Editing an antibody against a topoisomerase I zinc-finger domain

The surface this antibody covers on the C-terminal zinc-finger domain of Vibrionaceae DNA topoisomerase I is almost all loop. It mixes cysteines and aromatic rings with acidic and basic side chains. All structures and binding outcomes here come from computation, and none has been measured.

Target: MFIGCESYPECHYIAHMDEEQPQKQIACPACSKGNLVERKSRYGKVFHACDSYPKCDFALNTEPVEGECQECGFKLLTKKKSGLVCADRKCQAVQK

Starting antibody Fv: VH: QVQLKQSGPGLVQPSQSLSITCTVSGFSDLNLNMHWVRQSPGKGLEWLGVILKKGITNYNTPFTSRLSINKDNSKSQVFFKMNSLQSNDTAIYYCARGQSATTNGLEYWGQGTLVTVSA VL: DILLTQSPVILSVSPGERVSFSCRASQSIFFFLHWYQQRTNGSPRLLIKYADEPASGIPSRFSGSGSGTDFTLSINSVESEDIADYYCQQDDAQPDTFGAGTKLELK

Co-folded model of the target and the binder:
Amino acid sequence: MFIGCESYPECHYIAHMDEEQPQKQIACPACSKGNLVERKSRYGKVFHACDSYPKCDFALNTEPVEGECQECGFKLLTKKKSGLVCADRKCQAVQK
Amino acid sequence: QVQLKQSGPGLVQPSQSLSITCTVSGFSDLNLNMHWVRQSPGKGLEWLGVILKKGITNYNTPFTSRLSINKDNSKSQVFFKMNSLQSNDTAIYYCARGQSATTNGLEYWGQGTLVTVSA
Amino acid sequence: DILLTQSPVILSVSPGERVSFSCRASQSIFFFLHWYQQRTNGSPRLLIKYADEPASGIPSRFSGSGSGTDFTLSINSVESEDIADYYCQQDDAQPDTFGAGTKLELK
């Protein structure tokens, strides 16, 4: 994967380092075929979404944390003010 | 061709229990992830709770002591039971779900069950 | 619980006019806001999910916008079949909550 860059020559150096230090990839917990990617909404807010959009419309507005929900088995957690919680909004169980 | 079909009695006496069955057809994924919502003139649309694929339930706080949601995946059915009904529980009760087990936004709704609790 | 405030209570318009519905949340819900249409004697029908994504089969005259606390549903040219009640719903935090609705009627 090539990353677009405006800064020369730092962009070329970073591209080579990316091959040696691969980006952390989190599998989409909804479809398991895609990966979560960081995106920016048209209002400038950062969120995470499945790269198989629109076939998979999973989205998360908080920091993804790899793990499995102790209550429902959903394979993603997230950090909120209340602590570590299930990233399935239908569950949102706090992890202990 | 996806359908959520509701059944159950419409007239309930005070302090009685309400039971509604939501039968699902037309989904290739039979994980019965199901929300329940009621609609009344006084409070409009009210979310009552959800049952997830592992049978875990989350109920809206005012209903936790009298609401029970269960399912039978082999029959593609979800069962709603609410105890101790009073006149202010008169409403149309709906089962509803999203397009997939994890997608929000309630794309599919049952036809509704009008429940009248006599005064 | 997150309060959703819809305004106005009633919209009276002529066919072909543009109309907008407002929904304001008591706290940020990012884009986890959905819009529903409900015709007389019908079940709610999902129109817009995630603030601005039309649901399957929804006519192109319907559009949504907003994020955070302020959201808008628009119909760019009202048709007689659009006469209904319109509701917003959030599912960012449980319990899910709905607005009180806006009634669209013809003049």

H: marks the heavy chain and L: the light chain, and residues without a prefix belong to the target. Numbering runs sequentially along each chain. Each step edits the reference, the best design so far.

Step 1. Is the combination H:L52P, H:A101R and L:F32G an upgrade? Prediction: no, a downgrade. In the reference, H:Leu52 rests on Lys90 and Cys91, the H:Ala101 backbone hydrogen-bonds to Lys90, and L:Phe32 lies against Ala59, Asn61 and Arg89. The variant cannot be placed reliably, so its contacts are unknown. Losing the ring or bringing arginine near Lys90 could each be costly.

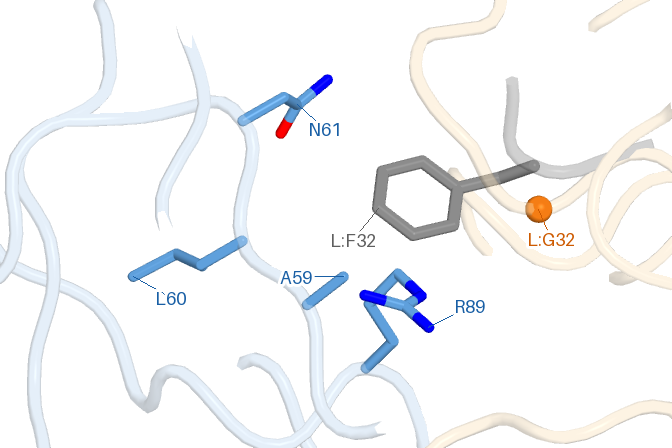
L:F32G is overlaid on the reference pose near Ala59, Asn61 and Arg89, with the old side chain gray, the new residue orange and the target blue. These views use one predicted model apiece and draw its polar contacts as dashes; the text goes by what most predictions agree on, which may be fewer bonds.

Step 2. What is the expected outcome of H:L30T, H:T102S and L:F30L? Prediction: probably diminished binding. H:Leu30 has no lasting contact, but H:Thr102 meets Ala30 and Phe74, and L:Phe30 covers Lys45, Phe47 and Asn61. Both contacting side chains shrink, which may loosen the fit, though no dependable structure emerges to show it.

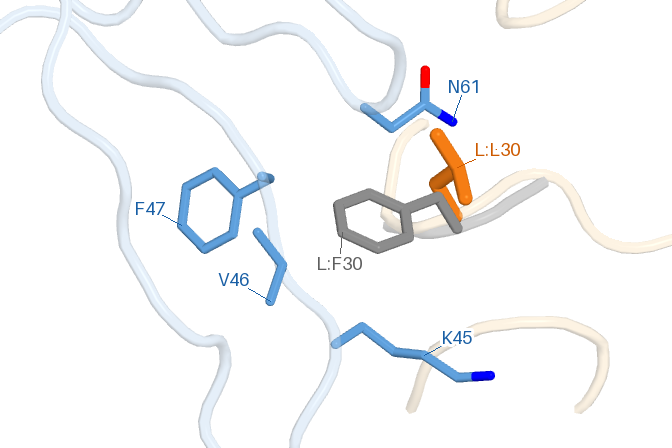
L:F30L is overlaid on the reference pose beside Lys45, Phe47 and Asn61.

Step 3. Which should bind more tightly, the reference or a variant with L:F30R, L:F32L and L:Y50G? Prediction: the reference. These edits remove the rings that meet Phe47, Ala59 and Asp57, respectively. The new binding position is uncertain, but losing so much flat packing surface is a plausible cause.

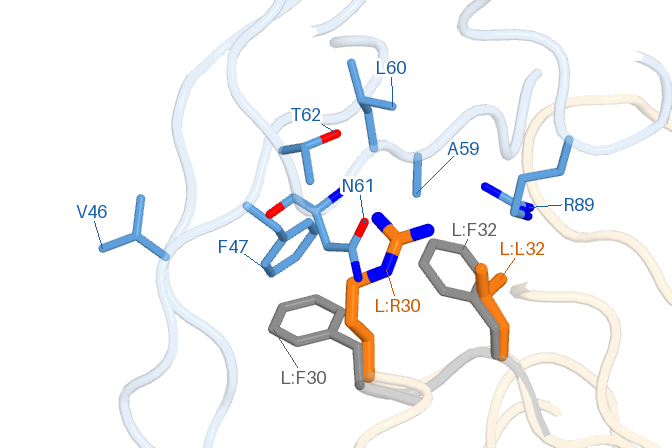
L:F30R and L:F32L are overlaid on the reference pose near Phe47, Ala59, Asn61 and Arg89.

Step 4. Do H:N58L, L:F31N and L:Y50E make an upgrade? Prediction: no, a downgrade. H:Asn58 hydrogen-bonds to the backbone of Lys90 and Cys91, which a leucine side chain cannot do. L:Phe31 gives up its ring beside Phe47 and Ala59, and L:Glu50 would bring negative charge toward Asp57. With no trustworthy model of the complex, all remain suspects.

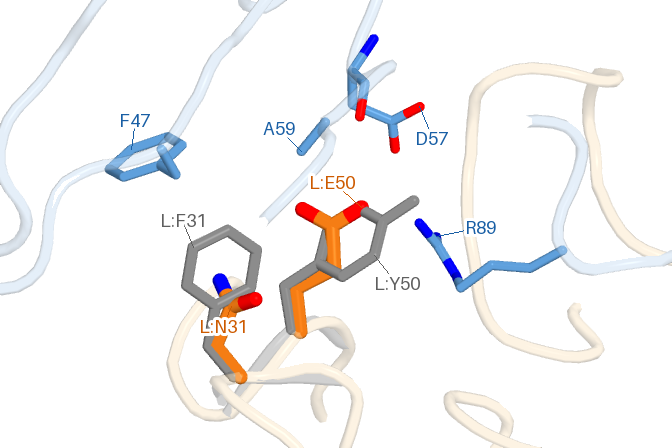
L:Y50E and L:F31N are overlaid on the reference pose near Phe47, Asp57 and Ala59.

Step 5. What should we expect from H:L52F, L:F30I and L:D91L? Prediction: probably weaker binding. The edits enlarge the side chain against Lys90 and Cys91, remove a ring beside Phe47, and take away an acid near Arg89. L:Asp91 bonds to Arg89 through its backbone, which leucine could also do, but its charge may matter too. The variant's placement is unresolved.

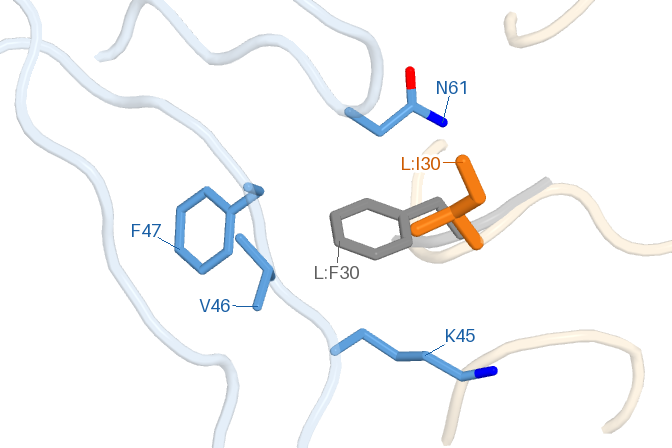
L:F30I is overlaid on the reference pose beside Lys45, Phe47 and Asn61.

Step 6. Compare the reference with H:V50Y, L:F32L and L:D92E: which is expected to bind more tightly? Prediction: the reference. H:Val50 only grazes Lys90, and a bulky tyrosine might crowd that spot. Leucine replaces the ring against Arg89, while L:D92E lengthens a residue whose backbone bonds to Gln92. No convincing complex is available to separate these effects.

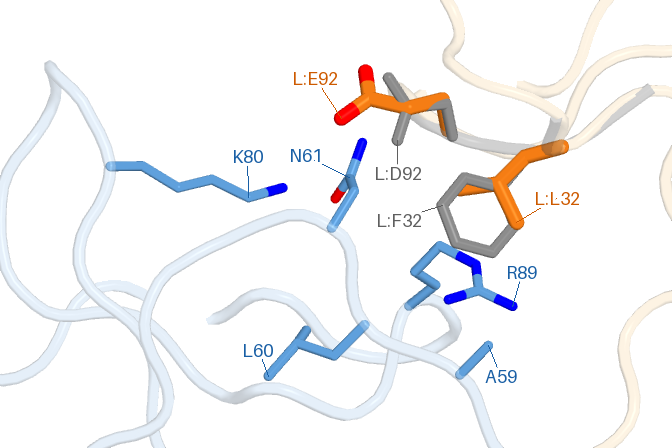
L:F32L and L:D92E are overlaid on the reference pose near Ala59, Asn61, Lys80 and Arg89.

Step 7. Is the set H:N33T, H:N58L and L:Q94L an improvement? Prediction: no, a setback. H:Asn33 just brushes Lys90, whereas H:Asn58 and L:Gln94 both hydrogen-bond to its backbone. Swapping those amides for leucines could leave target backbone groups covered but unpartnered, although the variant's geometry is too uncertain to tell.

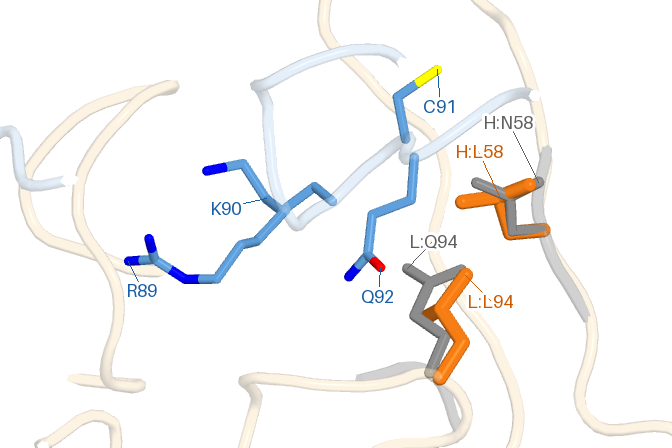
L:Q94L and H:N58L are overlaid on the reference pose beside Lys90, Cys91 and Gln92.

Step 8. What is the likely effect of H:L52V, L:F32Y and L:Q94W? Prediction: probably diminished binding. Valine has less reach toward Lys90 and Cys91, tyrosine adds a hydroxyl to the ring near Asn61, and tryptophan replaces the amide bonded to Lys90's backbone. The modelled arrangement is unreliable, and the mild-looking L:F32Y cannot be judged apart from its companions.

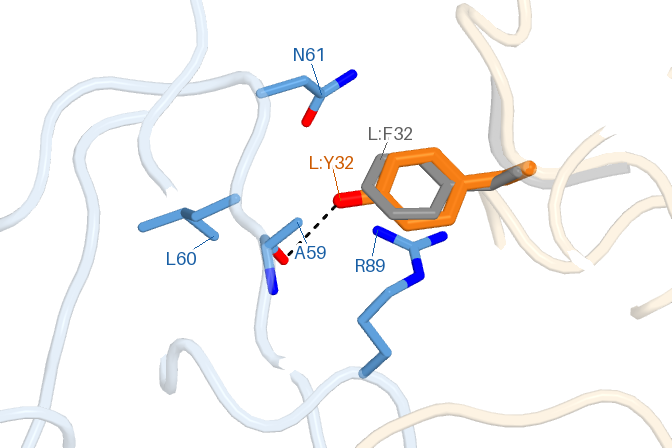
L:F32Y is shown with Ala59, Leu60, Asn61 and Arg89.

Step 9. Does the reference or a variant with H:H35Y, L:F31L and L:D91H look like the tighter binder? Prediction: the reference. H:His35 sits against Lys90, where tyrosine may be too large. L:Leu31 would offer Phe47 and Ala59 less surface, and L:His91 removes negative charge near Arg89. These remain guesses because the variant has no well-defined placement.

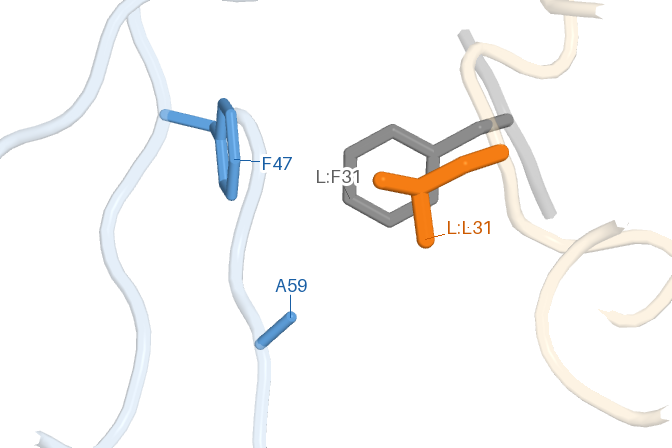
L:F31L is shown with Phe47 and Ala59.

Step 10. Are H:N33E, H:T102E and L:F31H an upgrade? Prediction: no, a downgrade. Glutamates near Lys90 might seem attractive, but Asp88 is also close, and H:Thr102 touches the nonpolar Ala30 and Phe74. Histidine puts a more polar ring beside Phe47. Charge or polarity may be misplaced, though no firm model of the complex results.

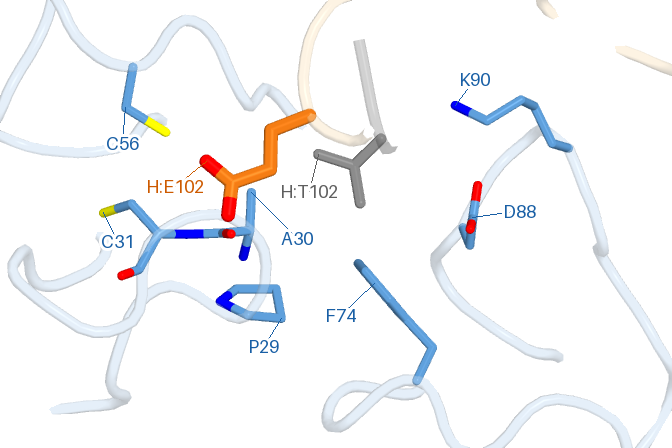
H:T102E is overlaid on the reference pose near Ala30, Phe74, Asp88 and Lys90.

Step 11. What outcome is expected for H:T103L, L:F30V and L:F32P? Prediction: probably reduced binding. H:Thr103 lightly touches Asp57 and Lys90, charged neighbors to which leucine offers no polar group. The light chain loses its rings around Asn61, and proline may also distort CDR-L1. Where the variant would sit is unclear.

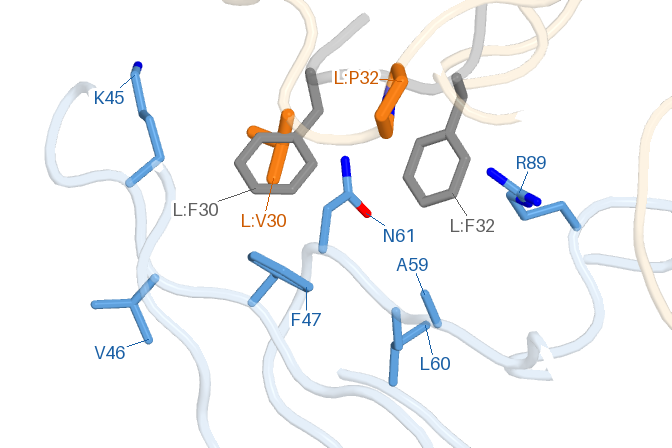
L:F30V and L:F32P are shown with Phe47, Ala59, Asn61 and Arg89.

Step 12. Set H:L52F, L:F30L and L:E53I against the reference: which should bind more tightly? Prediction: the reference. Isoleucine cannot keep the hydrogen bond from L:Glu53 to Tyr53. The other edits add bulk at Cys91 and remove a ring at Phe47. Without a credible structure, the loss cannot be traced to any one of them.

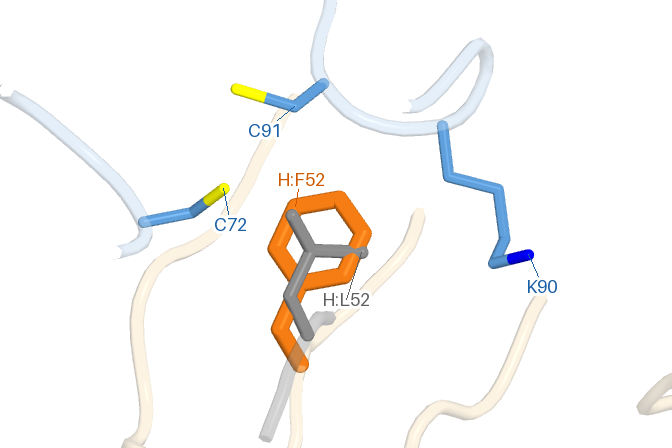
H:L52F is overlaid on the reference pose beside Cys72, Lys90 and Cys91.

Step 13. Is the combination H:K53R, H:S100N and H:A101V an upgrade? Prediction: yes, a large one. H:Lys53 and H:Ser100 have no lasting contacts, whereas H:Arg53 reaches Cys72, and H:Asn100 touches Cys56 and hydrogen-bonds to the Lys55 backbone. Position H:101 trades its backbone bond to Lys90 for packing on Ala30, which H:Thr102 leaves for Asp88. H:Asn33 also gains a hydrogen bond to Asp88. Putting idle positions to work probably helps, though the credit belongs to the set. This variant becomes the reference.

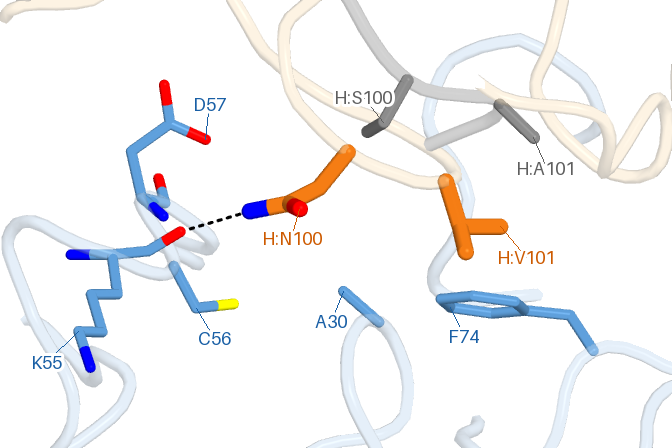
H:S100N and H:A101V are shown with Ala30, Lys55, Cys56 and Asp57.

Step 14. What is the expected outcome of H:L52I, L:A93S and L:P95H? Prediction: probably much improved binding. H:Ile52 keeps leucine's contacts with Lys90 and Cys91 and adds Cys72. Where L:Ala93 and L:Pro95 had no steady contact, L:Ser93 bonds to Lys90 through its backbone and L:His95 skims the same residue. L:Gln94 gains a bond to the Cys91 backbone and touches Gln92. CDR-L3 may settle more closely around this loop, and all three edits are carried forward.

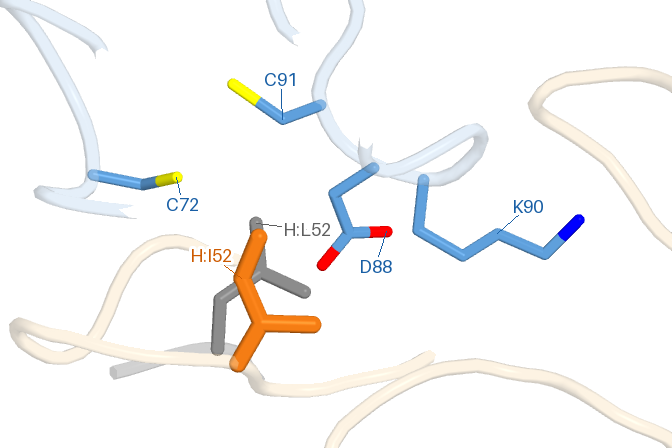
H:L52I is shown with Cys72, Asp88, Lys90 and Cys91.

Step 15. Which is expected to bind more tightly, the reference or a variant with H:I56K, H:T102G and L:I29V? Prediction: neither; they look equivalent. H:Ile56 leans on Glu71 and Cys72, while lysine forms a salt bridge with Glu71 and touches Cys91. H:Gly102 gives up most of threonine's packing on Phe58 and Phe74, although H:Val101 now reaches Phe74. H:Asn100 loses a hydrogen bond to Asp57, and L:29 stays out of contact. Gains and losses may cancel, and the reference stays.

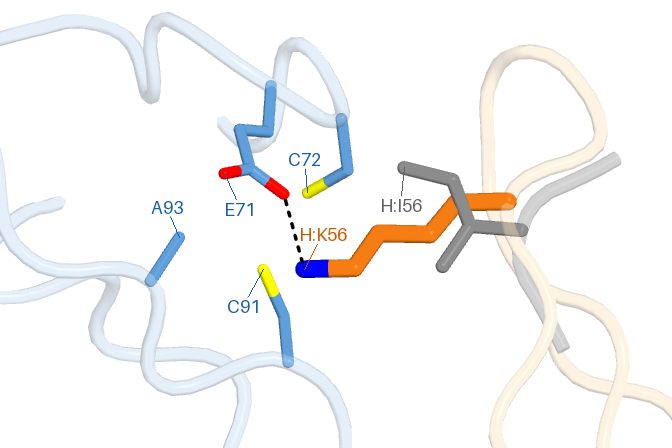
H:I56K is shown with Glu71, Cys72 and Cys91.

Step 16. Do H:I52E, L:F30D and L:S93T make an upgrade? Prediction: no, a downgrade. H:Glu52 abandons isoleucine's packing and sits near the like charge of Asp88, while H:His35, H:Lys54 and H:Ile56 also lose contacts. L:Asp30 gains a salt bridge to Lys45 and a hydrogen bond to Asn61, but lets go of Phe47. L:Thr93 keeps the backbone bond to Lys90. Repulsion and lost packing appear to outweigh the new polar contacts.

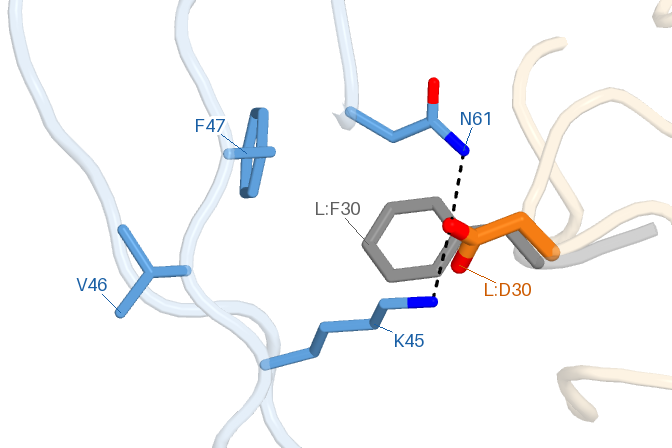
L:F30D is shown with Lys45, Phe47 and Asn61.

Step 17. What should we expect from H:L32V, H:I56K and H:T102G? Prediction: probably improved binding. H:Lys56 again turns packing on Glu71 into a salt bridge, this time touching Cys72 as well as Cys91, while H:Gly102 only brushes Phe74 and Asp88. H:Arg53 and H:Lys54 gain Gly73, though H:Arg53 leaves Phe74 and nears the like charge of Lys75. The edits differ from step 15 only in having H:L32V instead of L:I29V. Neither position holds a steady target contact, so the contacts do not readily explain the gain. This variant becomes the reference.

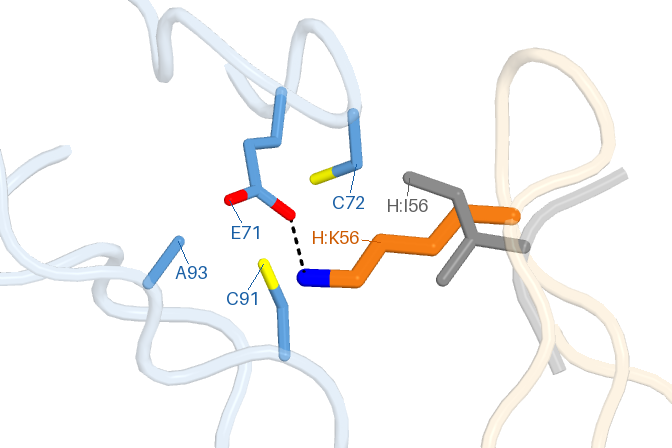
H:I56K is shown with Glu71, Cys72, Cys91 and Ala93.

The best design combines the edits of steps 13, 14 and 17. It has a confidently modelled interface and is predicted to bind far better than the start.

Final design: VH: QVQLKQSGPGLVQPSQSLSITCTVSGFSDLNVNMHWVRQSPGKGLEWLGVIIRKGKTNYNTPFTSRLSINKDNSKSQVFFKMNSLQSNDTAIYYCARGQNVGTNGLEYWGQGTLVTVSA VL: DILLTQSPVILSVSPGERVSFSCRASQSIFFFLHWYQQRTNGSPRLLIKYADEPASGIPSRFSGSGSGTDFTLSINSVESEDIADYYCQQDDSQHDTFGAGTKLELK

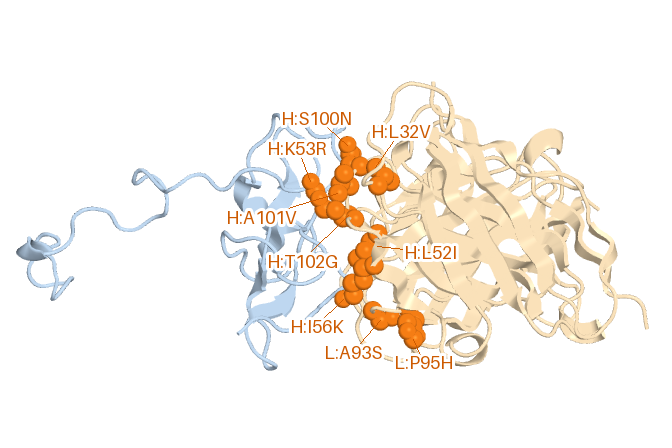
The final complex shows the target in pale blue and the binder in pale orange, with side chains that differ from the start as orange spheres.

What does this target want from a binder? The predictions favor surrounding the loop from Asp88 to Gln92, especially Lys90. H:Asn33 hydrogen-bonds to Asp88, the amides H:Asn58 and L:Gln94 engage the loop's backbone, and the acids L:Asp91 and L:Asp96 pair with Arg89 and Lys90. Next door, the favored design has isoleucine at H:52 against Cys72 and Cys91, and lysines at H:54 and H:56 facing Glu68 and Glu71.

The predictions also favor valine at H:101 against Ala30 and Phe74, with H:Gln99, H:Asn100, H:Thr103 and L:Lys49 as polar partners for the stretch from Pro54 to Asp57. Aromatic rings at L:30, L:31, L:32 and L:50 cover Phe47, Asp57, Ala59 and Asn61, and every variant that alters one fares worse.

The changes to avoid appear to be removing those rings, replacing the backbone-binding amides with hydrophobic groups, and placing an acid at H:52 near Asp88. Because the edits always come in groups, these preferences are inferences, and no single edit's effect is established.